# Mutating a minibinder against a Nitrososphaerota response regulator

A lone tyrosine supplied the only aromatic ring in the binding site on this target, a response regulator from Nitrososphaerota. It sat on a helix rich in acidic side chains, beside a patch of leucines and smaller nonpolar residues. Every structure described here, like every effect on binding, was predicted by computation rather than measured.

Target sequence: MATANKIRVLIIDDNEDVTEAVSDYIESIGDSCTSVNDGKQGLEVIKKEGHNYDAIILDLAMPDFSGYQVLESLKNQGLIEPNNIIIFTASSILDKDVQELMLIGIKTILPKPLSLEHLDETINRFRH

Starting binder, 63 residues: MKEKVLKRLKRFANVFNEDPFYAAIEVLEEGEFTEEELFEKMKEKGLEAFIPLFKHIIKKAKQ

Backbone model:
């Protein structure tokens, strides 16, 4: 079908340093990155435009509307699996939390600080 | 504009926490270098593969 020459990434993280750095990297390798710094706004972008992205990177620990709340809303609407959601979170996630995320359809969890190698490997899985 | 570049590189290094970015920061902090001199120093350190990324970061810092 359509072949993507560019991977289109959405990153949702309240930390502007994180979204800026990830965006810089992705753009430097010729791909596209859209940044959202608010969990509730990120949820709305996924609901309206999620199909426009090949990968969605979501931080769990955001103030006011957390990534967990984003995931719960998406789960309730059956929107986890149609969107390629990659969790980007601090290193202290528990094994039972990982199992719970996988049960709802999350396939990839990346720890902070993010390895460029792992980010690149993750993005390239969607390249075609 | 060395200070803007350093600020953006430090943000990048903090997020990714990888040696190439700390090496570039160290070079910039040792003195005033043109972009060409920075890239030459990066090549000497075996970091040539990261030059396209550094070019992009420098470009964004100037905006």

The binder's first helix laid Phe12, Val15 and Phe16 across a surface that included the target's Val18, Ala21, Tyr25 and Leu116. From the same helix, Arg8 and Arg11 reached the target's acidic Asp17, Glu20 and Asp24, while the fourth helix met the stretch from Asp24 to Ser28. Each design carried a single mutation of the incumbent, the best design up to that point.

## Design 1: Arg8 to Thr

Changing Arg8 to Thr in the binder's first helix left predicted binding about the same. The arginine had formed salt bridges with target Glu20 and Asp24, whereas threonine only grazed Asp24. Binder Lys60 picked up a salt bridge to Asp24, and Arg11 settled against target Glu20 and Ala21, which may have compensated. The starting design remained the incumbent.

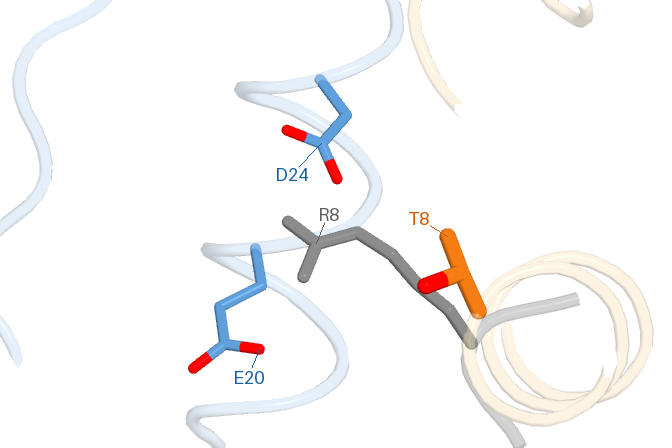
Arg8 to Thr, with the old side chain gray, the new one orange, and target Glu20 and Asp24 blue. Only one of the repeated predictions is pictured each time, with dashes for its possible hydrogen bonds; the text counts only contacts that most of the models share.

## Design 2: Phe12 to Tyr

Phe12 to Tyr, a turn further along, came out level in the prediction and was not kept. The ring gave up target Tyr25 and Leu116, met Glu20 and hydrogen-bonded to Asp24. Binder Phe50 gained contact with Leu116, while Arg8 lost its packing against target Glu20 and Phe16 lost Leu119. The gains and losses may have roughly cancelled.

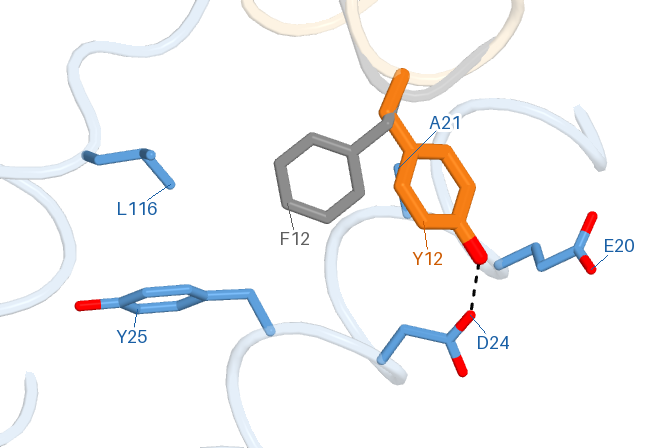
Phe12 to Tyr among target Glu20, Ala21, Asp24, Tyr25 and Leu116.

## Design 3: Lys55 to Arg

Lys55 to Arg, in the binder's fourth helix, was predicted to improve binding greatly. Neither side chain kept any lasting contact with the target, so the contacts did not explain the gain. Arginine preserves the charge and is somewhat more favorable in helices, making an effect on the binder's own fold conceivable. This design became the incumbent.

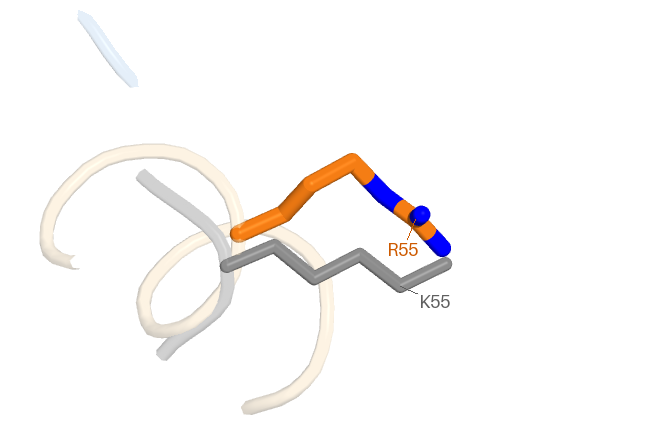
Lys55 to Arg, with no target residue near enough to draw.

## Design 4: His56 to Gln

With the neighboring His56 changed to Gln, computed binding went down sharply. Histidine had rested against target Asp24, Glu27 and Ser28 and hydrogen-bonded to Glu27. Glutamine kept that bond but lost the packing against Glu27. Binder Phe12 also came away from target Tyr25 and Leu116, and Arg8 no longer lay against Glu20. The hydrogen bond alone apparently could not stand in for the ring.

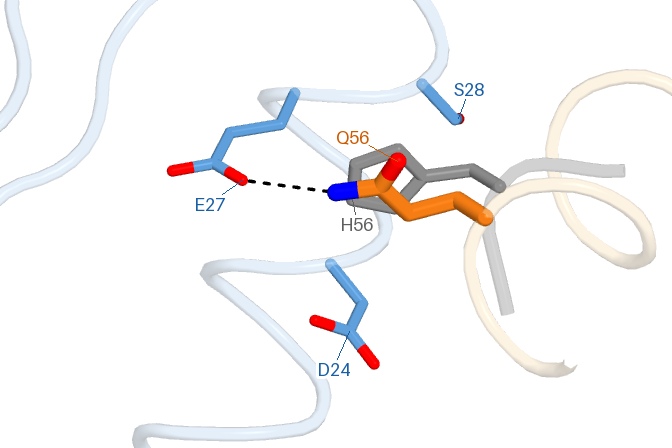
His56 to Gln beside target Asp24, Glu27 and Ser28.

## Design 5: Arg8 to Asn

The design carrying Arg8 to Asn was far inferior by the score. The short, neutral amide lost the salt bridges to target Glu20 and Asp24. Binder Lys60 again paired with Asp24, but Phe12 lost target Leu116, His56 its bond to Glu27, and Ile57 its contact with Asp24. Since threonine had been tolerated, lost charge was probably not the whole cause; these wider losses or the changed incumbent may have mattered.

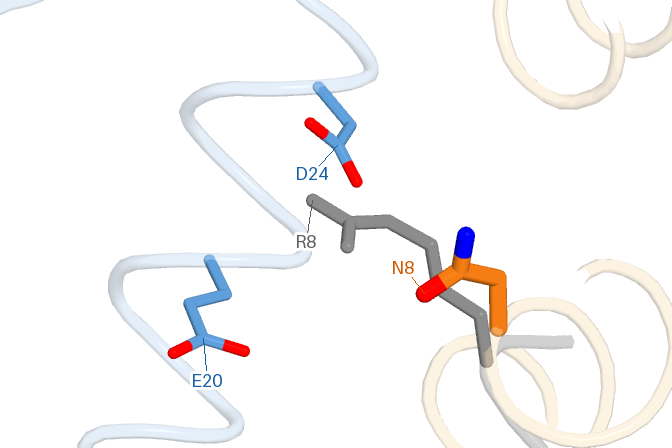
Arg8 to Asn near target Glu20 and Asp24.

## Design 6: Glu18 to Val

Mutating Glu18 to Val, in the loop after the binder's first helix, made no appreciable difference to expected affinity. Glutamate had hydrogen-bonded to the backbone of target Leu116. Valine leaned on that leucine instead, and binder Phe21 lost touch with it. This looked like an even exchange of polar for nonpolar contact, and Glu18 stayed.

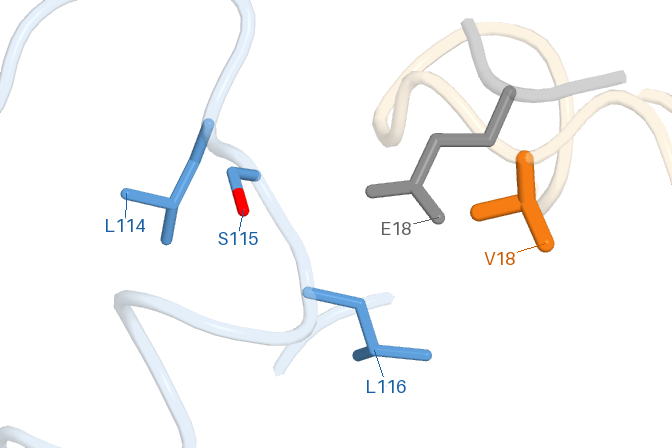
Binder Glu18 to Val beside target Leu114, Ser115 and Leu116.

## Design 7: His56 to Asn

His56 to Asn was expected to reduce affinity substantially. Asparagine hydrogen-bonded to the backbone of target Asp24 but reproduced neither the histidine's packing nor its bond to Glu27. Binder Arg8 and Phe12 lost the same contacts as with glutamine, although Lys60 gained a salt bridge to Asp24. Taken together, the amides suggested that the histidine ring helped seat the wider interface.

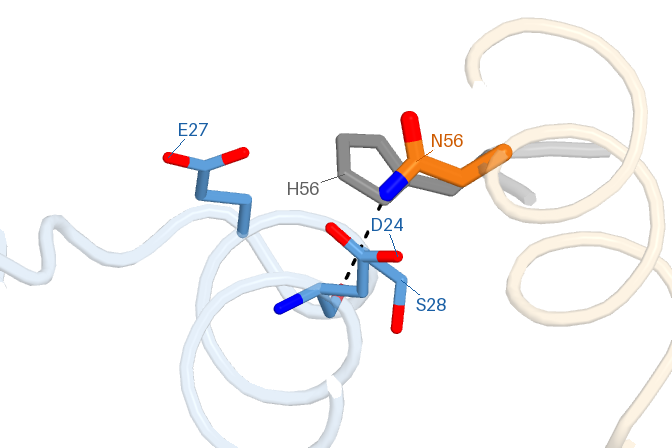
His56 to Asn with target Asp24, Glu27 and Ser28.

## Design 8: Phe21 to Ile

Phe21 to Ile, in the binder's second helix, came out ahead in the prediction. Phenylalanine had touched target Leu116, while isoleucine made no persistent contact with the target, so the contacts offered no clear reason. Perhaps the smaller side chain fitted better at the edge of the interface. The new incumbent carried both Ile21 and Arg55.

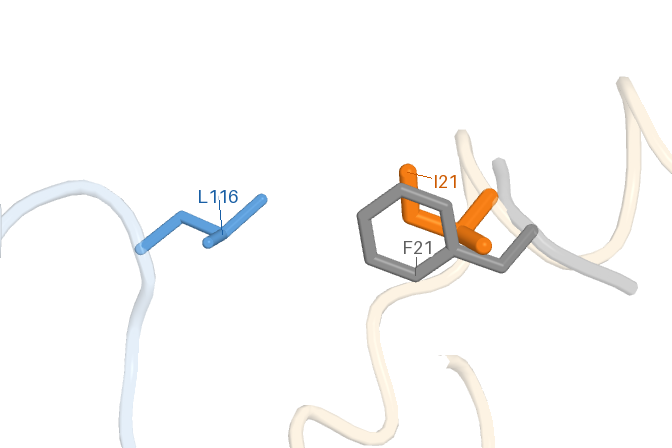
Binder Phe21 to Ile near target Leu116.

## Design 9: Phe12 to Ala

Cutting Phe12 to Ala was predicted to impair binding severely. The ring had spanned target Ala21, Asp24, Tyr25 and Leu116, and the remaining methyl merely brushed Ala21. Binder Phe16 traded target Leu119 for Tyr25, Phe50 reached Leu116, and Leu53 met Asp24. These adjustments apparently could not replace so much nonpolar surface.

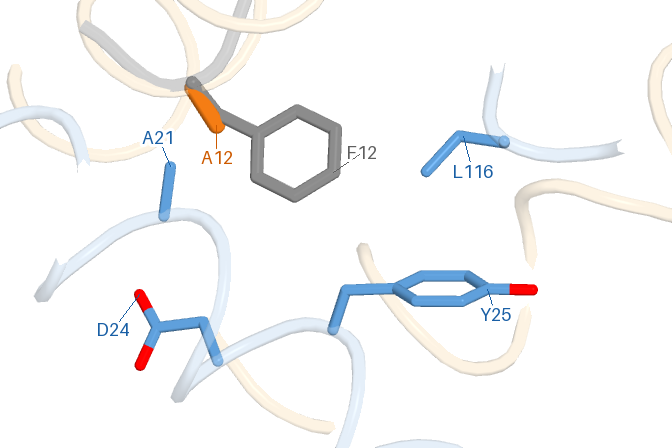
Phe12 to Ala among target Ala21, Asp24, Tyr25 and Leu116.

## Design 10: Phe12 to His

Computed binding fell steeply on changing Phe12 to His. The imidazole stayed against target Ala21 and Asp24 and added a hydrogen bond to Asp24, but it did not reach Tyr25 or Leu116. Binder Ile57 also lost Asp24. A smaller, more polar ring seemed a poor match for the hydrophobic side of this site.

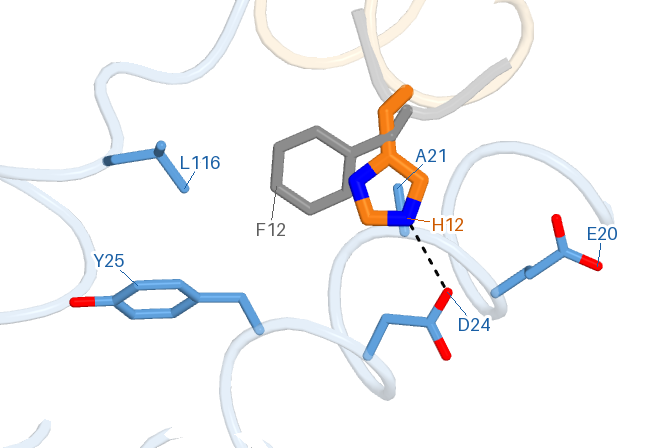
Phe12 to His among target Glu20, Ala21, Asp24, Tyr25 and Leu116.

## Design 11: Asn17 to Asp

Asn17 to Asp, in the binder loop following the first helix, was about even with the incumbent by the score. Neither residue engaged the target consistently in this background, so the added negative charge presumably had little to act on. The mutation was not carried forward.

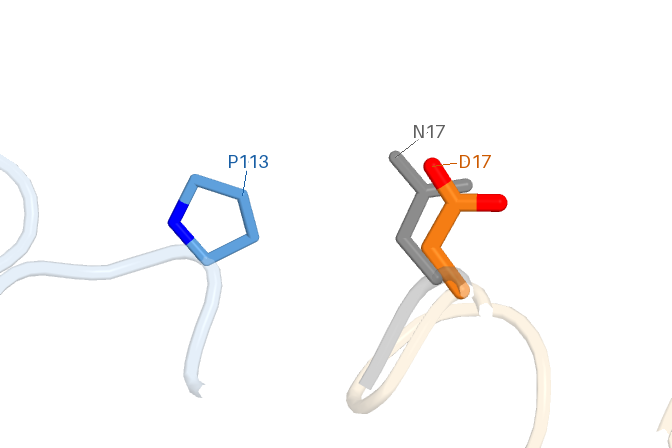
Binder Asn17 to Asp near target Pro113.

## Design 12: Phe12 to Tyr

Phe12 to Tyr, now made alongside Ile21 and Arg55, came out far behind in the prediction. As before, tyrosine exchanged target Tyr25 and Leu116 for Glu20 and a hydrogen bond to Asp24, while binder Phe50 gained Leu116 and Phe16 lost Leu119. This time binder Ile57 also left target Asp24. Such similar contacts did not readily explain the different outcome, and the cost of the hydroxyl seemed to depend on the rest of the binder.

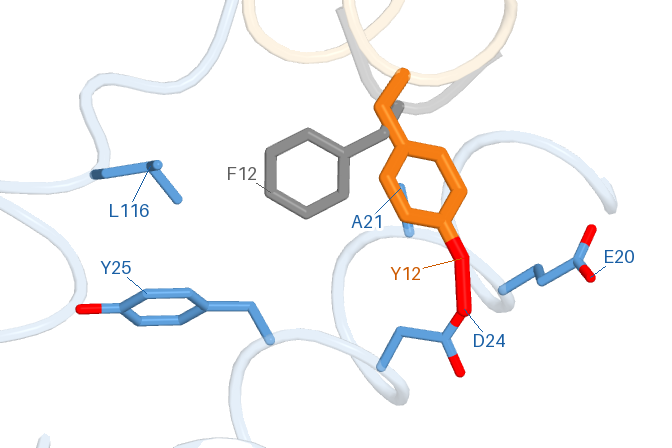
Phe12 to Tyr with target Glu20, Ala21, Asp24, Tyr25 and Leu116.

## Design 13: Ile57 to Val

Expected affinity held steady when Ile57, in the binder's fourth helix, was shortened to Val. Valine scarcely reached target Asp24, but binder Leu53 shifted from Ser28 to Asp24, and Pro52 took up Ser28. Binder His56 moved its hydrogen bond from Glu27 to Asp24, which Phe12 no longer touched. The helix appeared to absorb the lost methyl, and the incumbent stood.

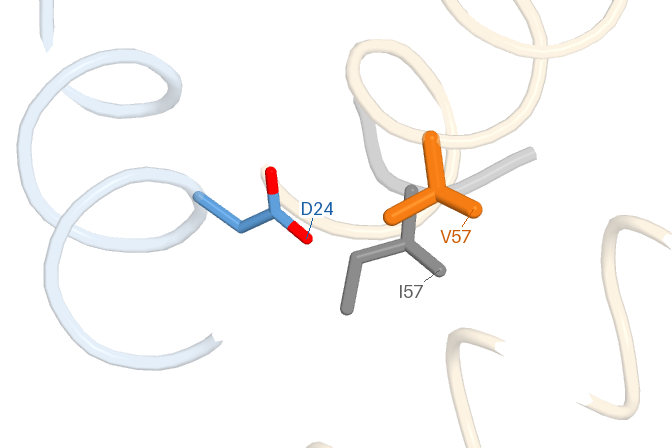
Ile57 to Val beside target Asp24.

## Design 14: Ala49 to Glu

Ala49 to Glu, earlier in the same helix, had essentially no effect on computed binding. The alanine had no stable contact with the target, and the longer, charged glutamate found none either, consistent with a position outside the interface. Ala49 was retained.

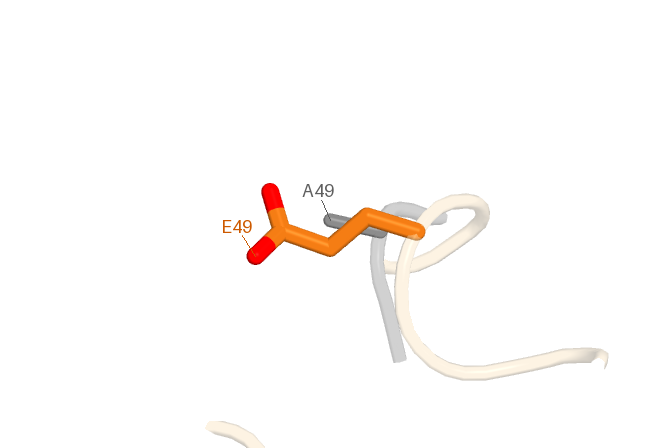
Ala49 to Glu, with no target residue close enough to show.

## Design 15: Ile21 to Ala

Trimming the binder's Ile21 to Ala gave a near tie in the prediction, so isoleucine stayed. Neither side chain maintained contact with the target. This hinted that the earlier gain here owed more to removing phenylalanine than to anything particular about isoleucine.

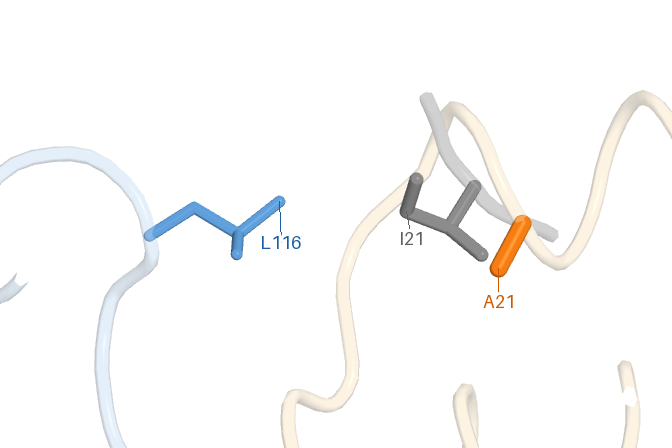
Binder Ile21 to Ala near target Leu116.

## Design 16: Ile57 to His

Ile57 to His was predicted to impair binding. Histidine still lay against target Asp24, but binder His56 switched its hydrogen bond from Glu27 to Asp24, and Arg8 lost its packing against target Glu20. Valine had caused the same switch without penalty, so the ring's bulk or polarity, or the disturbance at Arg8, was the likelier cause.

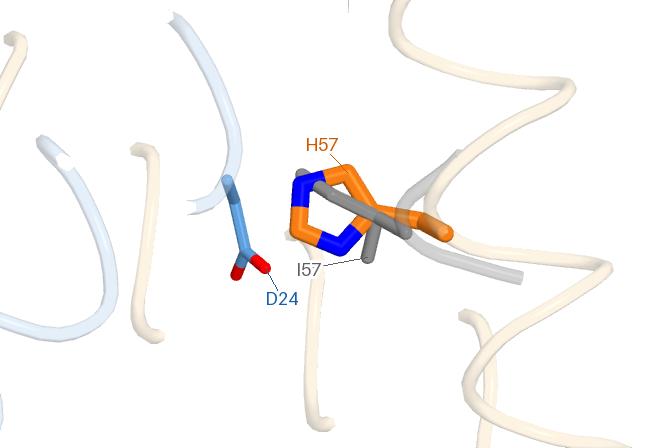
Ile57 to His beside target Asp24.

## Design 17: Leu53 to Ser

Computed binding went down with Leu53 to Ser in the binder's fourth helix. Leucine had rested on target Ser28, and serine hydrogen-bonded to it instead, while binder Phe50 gained contact with target Leu116. A bond between small hydroxyl side chains must compete with water, and it was probably worth less than the leucine's packing.

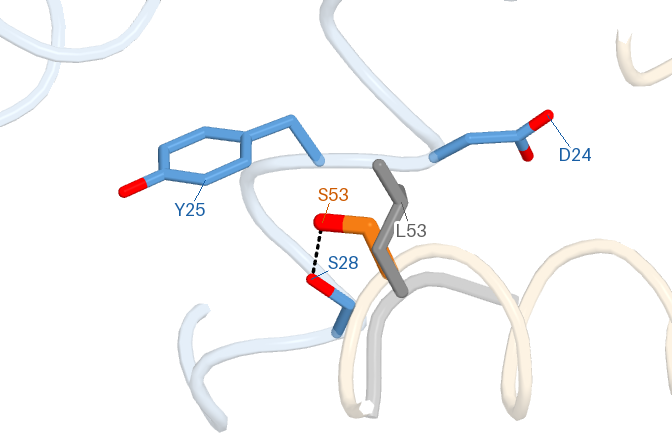
Leu53 to Ser with target Asp24, Tyr25 and Ser28.

## Design 18: Val15 to Ala

Val15 to Ala, in the binder's first helix, was expected to reduce affinity by a wide margin. Valine had fitted among target Asp17, Val18 and Ala21, whereas alanine reached only Val18. Although binder Leu53 gained contact with target Asp24, losing the branched side chain likely left a poorly filled space against the target helix.

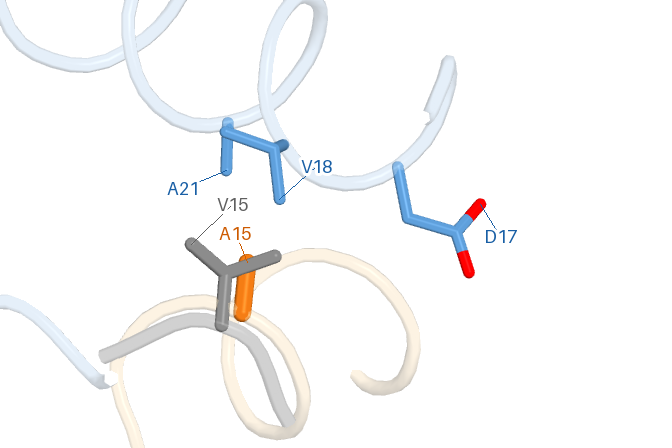
Val15 to Ala among target Asp17, Val18 and Ala21.

## Design 19: Leu53 to His

The design with Leu53 changed to His was inferior by the score. Histidine kept the contact with target Ser28, added a hydrogen bond to it and reached Tyr25, as did binder Phe16. These added contacts did not account for the decline. With serine also behind, the position seemed to prefer a nonpolar side chain.

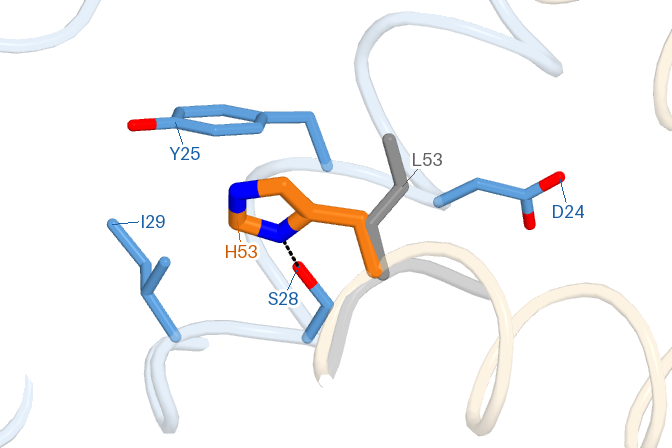
Leu53 to His with target Asp24, Tyr25, Ser28 and Ile29.

## The final design: Phe21 to Ile and Lys55 to Arg

Design 8 was the best overall. It combined Lys55 to Arg with Phe21 to Ile, came out far ahead of the start in the prediction, and had a confidently modelled interface.

Final sequence: MKEKVLKRLKRFANVFNEDPIYAAIEVLEEGEFTEEELFEKMKEKGLEAFIPLFRHIIKKAKQ

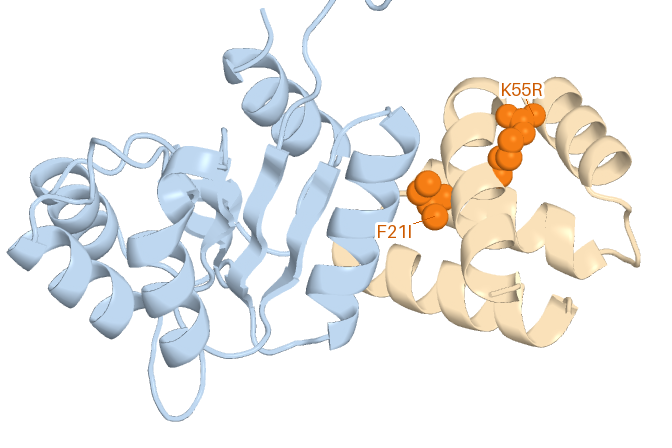
The final complex, with the target pale blue, the binder pale orange, and the changed side chains Ile21 and Arg55 as orange spheres.

## What the predictions favored

The predictions favored a close nonpolar fit from the binder's first helix. Position 12 did best with phenylalanine spanning target Ala21, Tyr25 and Leu116, and position 15 with the bulk of valine. Binder Phe16, never mutated, covered the target's Ala21, Val22 and nearby leucines. On the fourth helix, the preference was for histidine at 56 against target Asp24, Glu27 and Ser28, with leucine at 53 and an aliphatic isoleucine or valine at 57.

Binder Arg8 and Arg11 complemented the target's acidic residues, although Arg11 went untested and Arg8 tolerated threonine in the starting design. Binder positions 17, 18 and 49 accepted the changes tried. Both predicted gains came from residues that ended up without lasting target contact, arginine at 55 and a smaller, nonaromatic residue at 21, so positions bordering the interface deserved attention too.

The predictions argued against shrinking Phe12 or Val15, placing asparagine at 8 or either amide at 56, and introducing polar side chains at 12, 53 or 57. Even tyrosine at 12 was at best neutral. On this surface, a new hydrogen bond never improved computed binding when it replaced nonpolar packing.